Q: The target is an HTH iclR-type domain-containing protein from Moraxellaceae, and the starting design is a 63-residue minibinder.

Target sequence: MAQSTKRALKIIKAMRSATFSGISVTELAQSVGTSAVNICRDLDDLMDEGMVEKRDDGRYQLSVAMLQIAAAYQTDYNRMASRLAEINNRINNH

Starting design: SKERLLEIAEHEIREFSNASKSRAKEELRELGLDGSEELVLELIDEHKDFMISSFKREIRRLR

Structure prediction before any mutation:
Amino acid sequence: MAQSTKRALKIIKAMRSATFSGISVTELAQSVGTSAVNICRDLDDLMDEGMVEKRDDGRYQLSVAMLQIAAAYQTDYNRMASRLAEINNRINNH
Amino acid sequence: SKERLLEIAEHEIREFSNASKSRAKEELRELGLDGSEELVLELIDEHKDFMISSFKREIRRLR
Repeated sequence: MAQSTKRALKIIKAMRSATFSGISVTELAQSVGTSAVNICRDLDDLMDEGMVEKRDDGRYQLSVAMLQIAAAYQTDYNRMASRLAEINNRINNH
Repeated sequence: SKERLLEIAEHEIREFSNASKSRAKEELRELGLDGSEELVLELIDEHKDFMISSFKREIRRLR
């Protein structure tokens, strides 16, 4: 995985904790362990791709479109998780 | 058997991941977000690997 792709993934993962409040460049730089310049460059790329949005307060968050995709994934995941729980129960109960 | 049920569970996780990637591709294209495809598919793959590893650890820890 390219270095910039690895850093972009870390940024996306850091946004999970700030879905509604947003996260600043400074906070991302600290969380990811890189410079603010790198964060700004990565955020520009992620915004160009439609994955990230800049809020009115200057903080960043996942785009509404990405949140919609994540919600659909969570719904599908919940159905699969029920299936796994049934399998786990059968293993534990013979 | 436990090993057979574990194989079934891994298959279910892999099939879920494949279906999720297919659905994500279609939704990204419909939203005009094709540029995000690589990162979204990578996140889905990472989640698949996490699910498989976590399920195997849970089952093997029991016996």

How does the binder sit?

A: It lays two helices against a largely helical surface. In the first, binder L5, A9 and I13 meet the target's stretch from L84 to I91, F16 nestles among target Y73, D76, Y77 and M80, and L28 and L31 cover target I69. In the second, binder L39 and L43 lie against target L9, H47 hydrogen-bonds to target Y73, and F55 rests on target L84. Binder E12, R23 and E46 form salt bridges with target R83, D76 and K13, respectively.

Nothing here is measured in a lab: the structures are predicted, and each effect is judged from the modelled interface.

Q: Call the best design so far the parent. What happens when it takes the mutations E27→K and L39→I?

A: Computed binding is about the same, so the parent stays. Binder E27 only grazes target I69 and A72, whereas lysine settles against I69. At binder position 39, leucine reaches target T5, A8, L9 and M51, while isoleucine, which branches nearer the backbone, keeps only M51. The two changes may each be minor, or they may cancel.

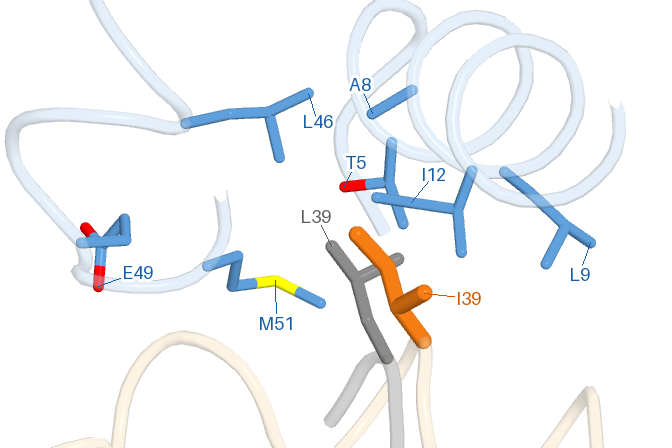
Binder L39→I, with the old side chain gray, the new one orange, and target residues including T5, A8, L9 and M51 blue. Only one of the repeated predictions is pictured each time, with dashes for its possible hydrogen bonds; the text counts only contacts that most of the models share.

Q: What about reversing a charge in the second helix with E42→R?

A: The calculation has no real preference, and the mutation is not kept. Glutamate lies against target M1 and L9, and arginine against L9 alone. Neither forms a salt bridge with the target, which may be why the sign of the charge matters little.

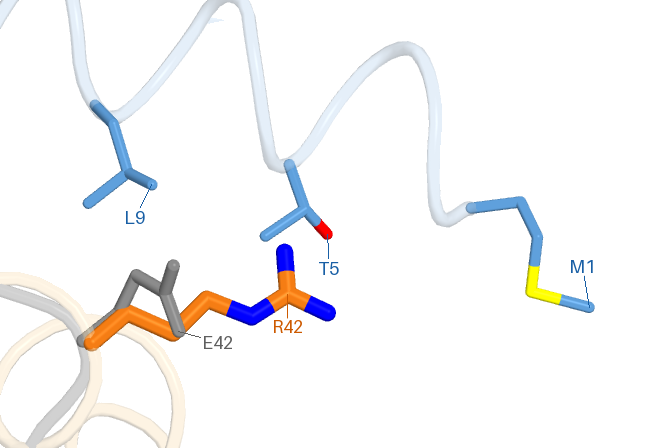
Binder E42→R beside target M1, T5 and L9.

Q: And E38→D, one turn away?

A: Predicted binding holds level, and the parent stands. Binder E38 just brushes target T5, and the shorter aspartate has no lasting contact, so there seems little to lose. Binder L43 picks up target K13 without evident benefit.

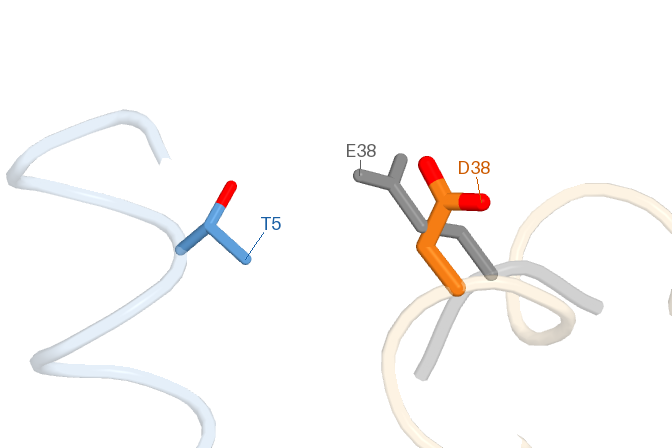
Binder E38→D near target T5.

Q: How do L5→V and F55→P fare together?

A: The design is disfavored by the calculation and dropped. In the parent, binder L5 covers target R90 and I91, and F55 covers target L84. The variant cannot be placed reliably on the target, so its contacts are unknown. Proline tends to break helices and valine suits them less well than leucine, so a disturbed binder fold is one possible cause.

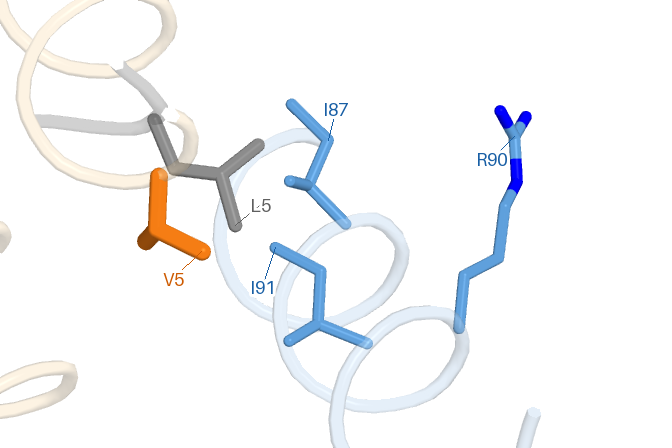
Binder L5→V with target I87, R90 and I91.

Q: What does E27→M do on its own?

A: Computed binding goes up, and this design becomes the parent. Where glutamate hardly reaches target I69 and A72, methionine packs against both. A flexible, uncharged side chain probably suits this nonpolar patch better than a carboxylate, which is costly to take out of water. The earlier lysine engages only I69 and still carries a charge.

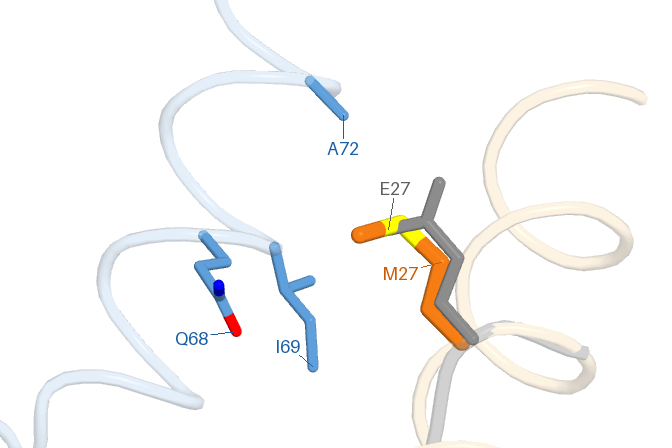
Binder E27→M beside target Q68, I69 and A72.

Q: What comes of L31→K combined with L39→I?

A: The design is predicted to bind more tightly, and both mutations are carried forward. Binder L31 touches target A65 and I69. Lysine keeps those contacts and adds packing and a hydrogen bond with target Q68, as its long hydrocarbon stem and polar tip allow. Binder I39 holds target L9 and M51 but gives up T5 and A8. The new bond is a plausible source of the gain, though neither mutation is tested alone.

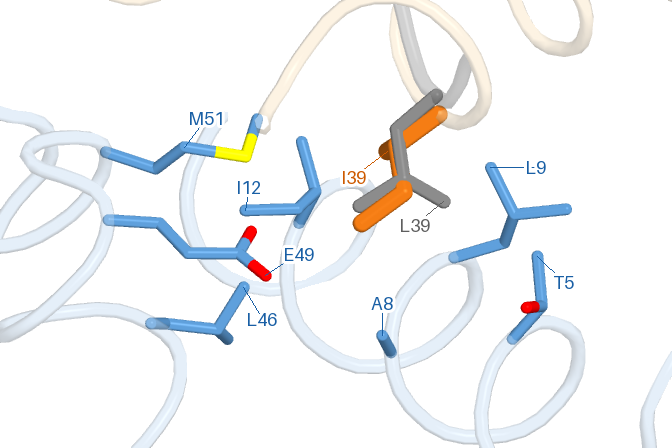
Binder L39→I among target T5, A8, L9 and M51.

Q: How about I8→E with H47→Q?

A: Computed binding goes down sharply, and the pair is discarded. Binder I8 only skims target I87, while glutamate rests on it and forms a salt bridge with target R90. Binder Q47 still touches target Y73, but lacks histidine's hydrogen bond to it and the contact with target Y77. Binder F55 also gains packing on target L84 and I87. These mixed changes do not reveal which mutation does the damage.

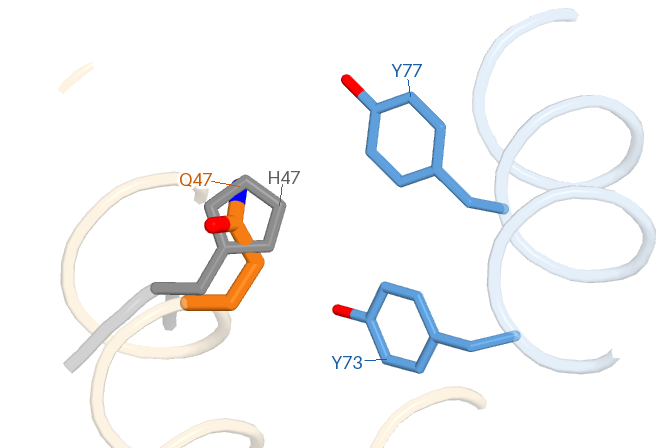
Binder H47→Q beside target Y73 and Y77.

Q: What if a small side chain in the first helix grows, as in A24→L?

A: That design is predicted to bind more weakly, so alanine stays. Binder A24 has no stable contact, and leucine reaches target I69 and Y73. However, binder S36 loses its hydrogen bond to the backbone of target E49, and binder V40 leaves target M66. The added bulk may wedge the neighboring surfaces apart.

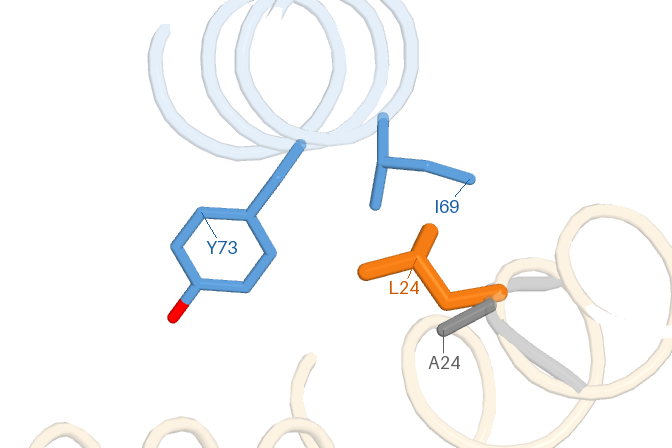
Binder A24→L with target I69 and Y73.

Q: What is the effect of L33→K, in the loop, together with I39→V?

A: The pair is strongly disfavored by the calculation and is not kept. Binder K33 retains leucine's contact with target G50 and adds A65, while V39 touches target L9 and M51 just as isoleucine does. The contacts do not explain the drop. A charge in a sheltered spot or a less well filled pocket could contribute.

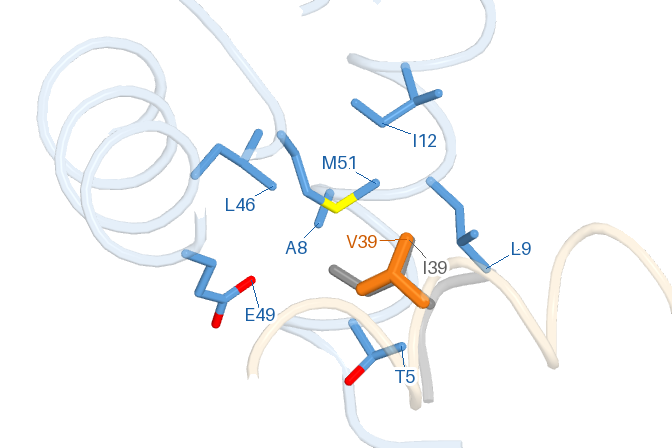
Binder I39→V with target residues including L9, I12, L46 and M51.

Q: And L28→A with E38→R?

A: Computed binding goes down, leaving the parent in place. Binder L28 presses on target I69, which alanine scarcely reaches. Binder R38, like the earlier aspartate, finds no steady partner. Lost nonpolar cover on target I69 looks the likelier cause, although the charge reversal cannot be excluded.

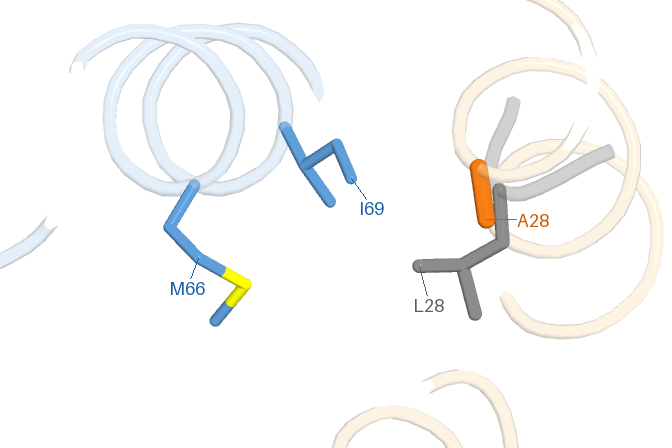
Binder L28→A near target M66 and I69.

Q: What do the predictions say about L5→M plus L43→Q?

A: The design is predicted to bind much more weakly and is set aside. At binder position 5, methionine extends the contact from target I91 to I87 and R90 as well. Binder Q43 keeps target L9 but loses K13, and the bond from binder S36 to target E49 disappears. A polar amide may be a poor neighbor for target L9, but its effect is not isolated.

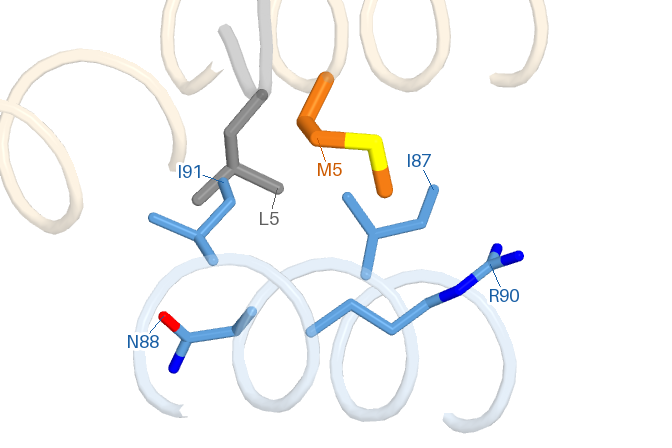
Binder L5→M beside target I87, N88, R90 and I91.

Q: Suppose that position takes a ring, with L43→F alongside I59→V?

A: Computed binding barely moves, and neither mutation is adopted. Binder F43 keeps target L9 and K13 and adds R16 and Y73. Binder V59 touches target I91, where the parent's isoleucine has no firm contact. Binder L33 and F55 also gain contacts, but S36 and V40 lose theirs with target E49 and M66. There appears to be room for a larger nonpolar group at 43, with no net reward in this pairing.

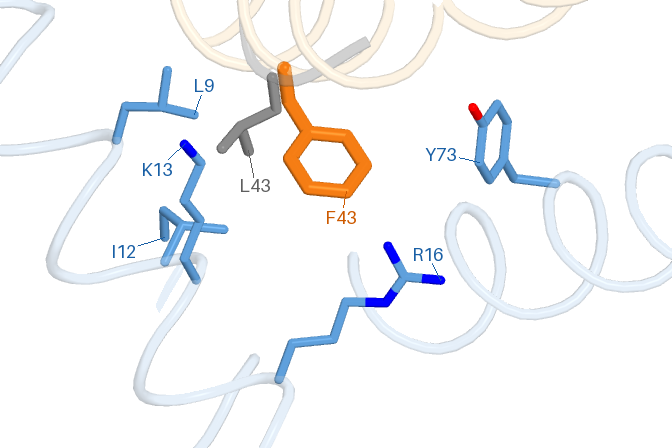
Binder L43→F among target L9, I12, K13, R16 and Y73.

Q: What happens when S36→A is paired with H47→Q?

A: This design is favored by the calculation and becomes the parent, with both mutations. Binder A36 stays against target M51 but cannot make serine's hydrogen bond to target E49. Binder Q47 lies against target Y73 and Y77, without histidine's bond to Y73. Elsewhere, binder L33, E38 and F55 gain target A65, T5 and L84, while binder E42 and M51 lose target L9 and M80.

Neither hydrogen bond seems essential. Alanine may steady the start of the second helix, though the credit cannot be divided. Since glutamine is acceptable here, its earlier poor showing probably involves I8→E or that particular combination.

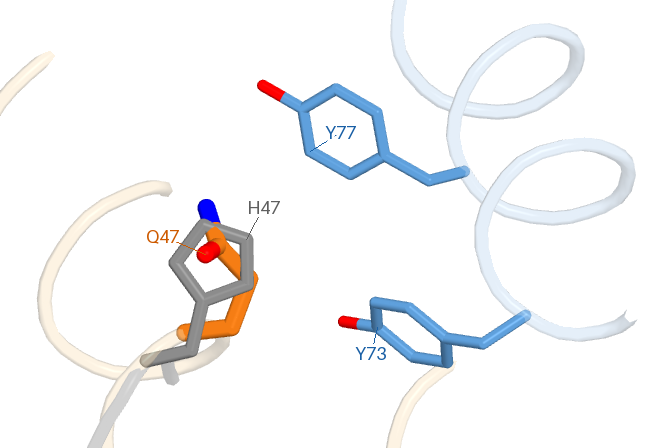
Binder H47→Q with target Y73 and Y77.

Q: How does the parent respond to L5→F and E12→D?

A: Predicted binding is essentially unchanged, so neither is kept. Binder F5 adds target I87 to leucine's contacts with R90 and I91. Binder D12 still touches target R83, but the shorter acid loses the salt bridge. Either that bridge matters little or the extra packing offsets its loss.

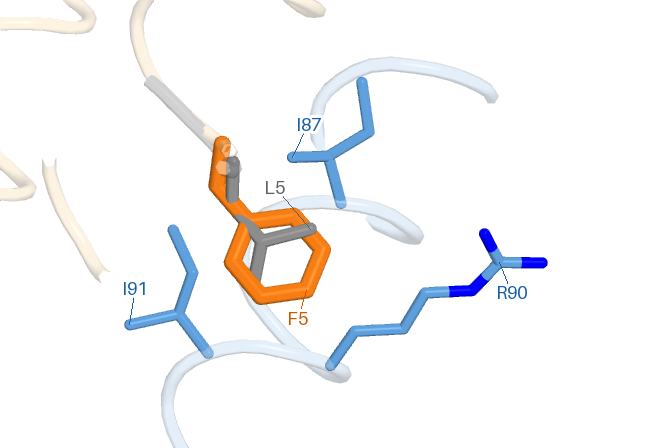
Binder L5→F beside target I87, R90 and I91.

Q: What about L62→S and R63→N at the binder's C-terminus?

A: The calculation rates the design about level with the parent, which stays. Binder S62 replaces leucine's packing against target N92 with a hydrogen bond, and position 63 has no lasting contact either way. This edge of the interface seems tolerant of small polar residues.

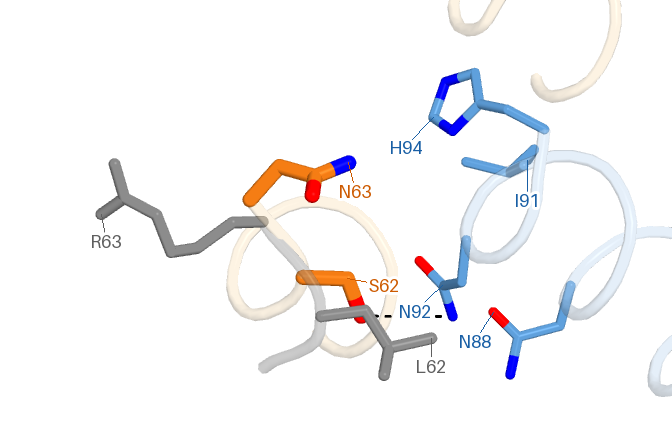
Binder L62→S and R63→N with target N88, I91, N92 and H94.

Q: And F16→Y together with A36→G?

A: Computed binding goes down steeply, and both are rejected. Binder Y16 keeps target Y73, D76, Y77 and M80 and adds a hydrogen bond to Y73, while binder S20 gains one to target D76. Binder G36, lacking alanine's methyl group, only grazes target E49 and M51. Burying a hydroxyl may cost more than the new bonds repay, or glycine may loosen the helix; the pair cannot distinguish these.

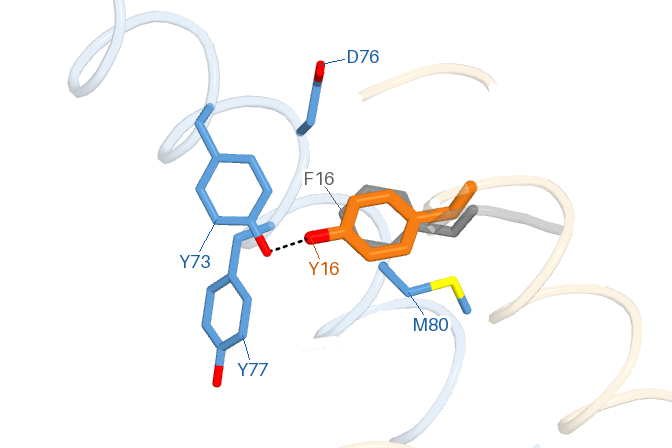
Binder F16→Y among target Y73, D76, Y77 and M80.

Q: What does F55→D do alone?

A: The design is predicted to bind more weakly, so phenylalanine remains. Its ring spans target L84, I87 and N88, while aspartate holds none of them. Binder E12 also loses its packing against target R83. This single mutation suggests that the mostly nonpolar patch prefers a large hydrophobic partner to a short, charged one.

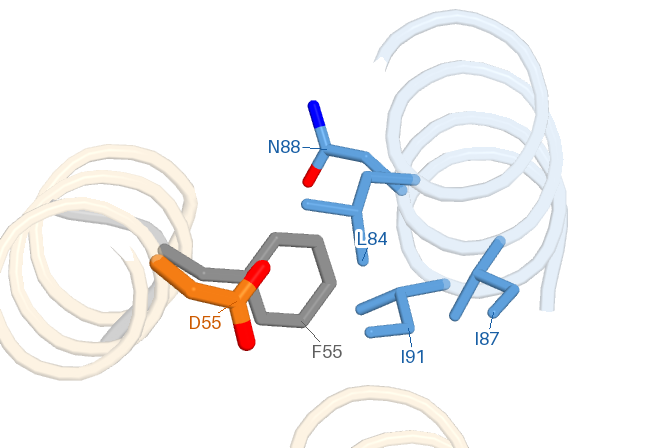
Binder F55→D with target L84, I87, N88 and I91.

Q: How do two lysines fare, S20→K and E42→K?

A: They are heavily disfavored by the calculation and left out. Binder K20 keeps serine's contact with target Y73 and forms a salt bridge with target D76, but binder R23 loses its own bridge to D76. Binder Q47 gains a hydrogen bond to target Y77, while E12 and V40 lose packing on target R83 and M66. Binder K42 touches target M1 as glutamate does. Because arginine at 42 makes little difference in an earlier parent, suspicion falls on K20 crowding the site and competing with R23.

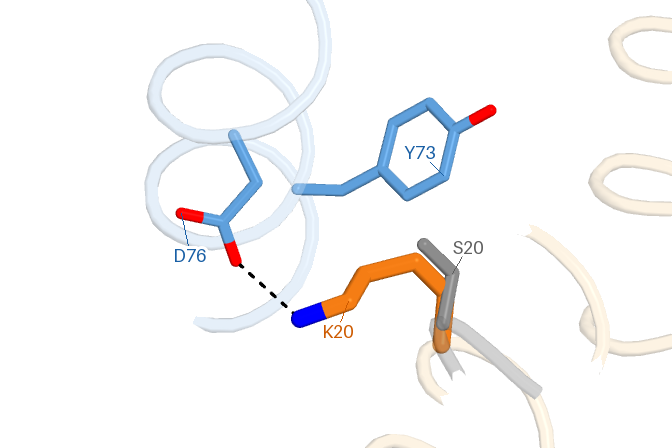
Binder S20→K beside target Y73 and D76.

Q: What about removing a charge with E42→L?

A: Computed binding stays about where it is, and the parent is retained. Leucine keeps target M1 and adds L9, while binder L62 slips off target N92. As with arginine, the result suggests that position 42 is not selective.

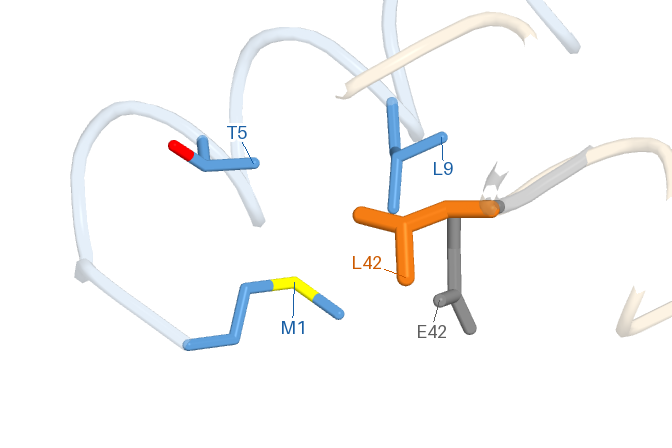
Binder E42→L near target M1, T5 and L9.

Q: Which design comes out best overall?

A: The one carrying E27→M, L31→K, S36→A, L39→I and H47→Q. It is predicted to bind far more tightly than the start, and its interface is modelled with confidence.

Final design: SKERLLEIAEHEIREFSNASKSRAKEMLREKGLDGAEEIVLELIDEQKDFMISSFKREIRRLR

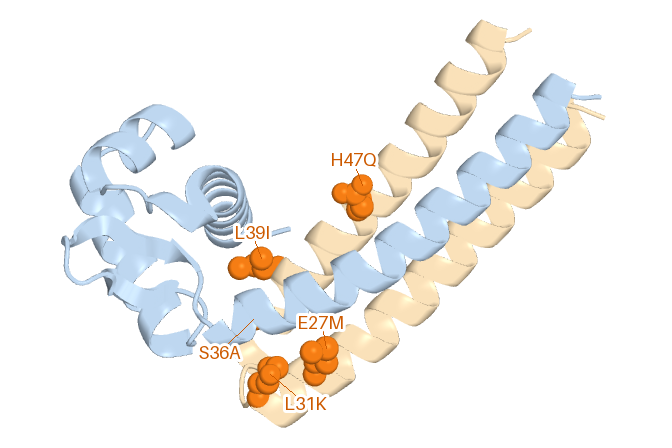
The whole final complex, with the target pale blue, the binder pale orange, and side chains that differ from the start as orange spheres.

Q: What does this target want from a binder?

A: The predictions favor well-fitted nonpolar packing along its helices. The clearest evidence is for a flexible hydrophobic residue at binder 27, against target I69 and A72, and a large one at binder 55, against target L84 and I87.

Paired mutations give less certain support to binder F16 among target Y73, Y77 and M80, L28 on target I69, and L33 by target G50. They also point to a long side chain with a polar tip at 31, reaching target Q68, to A36 and I39 on target M51, and to leucine or phenylalanine at 43 over target L9. Glutamine fits at binder 47, and a small residue at 20 seems to leave binder R23 free to pair with target D76. Binder positions 42, 62 and 63 appear permissive.

The predictions argue against bulk at binder 24 and aspartate at 55, and more tentatively against proline or glycine in the helices, lysine at 20, glutamate at 8, and shrinking or polarizing the nonpolar residues at 16, 28, 33, 39 and 43. An extra hydrogen bond or salt bridge is no guarantee, since several designs gain one while computed binding falls sharply.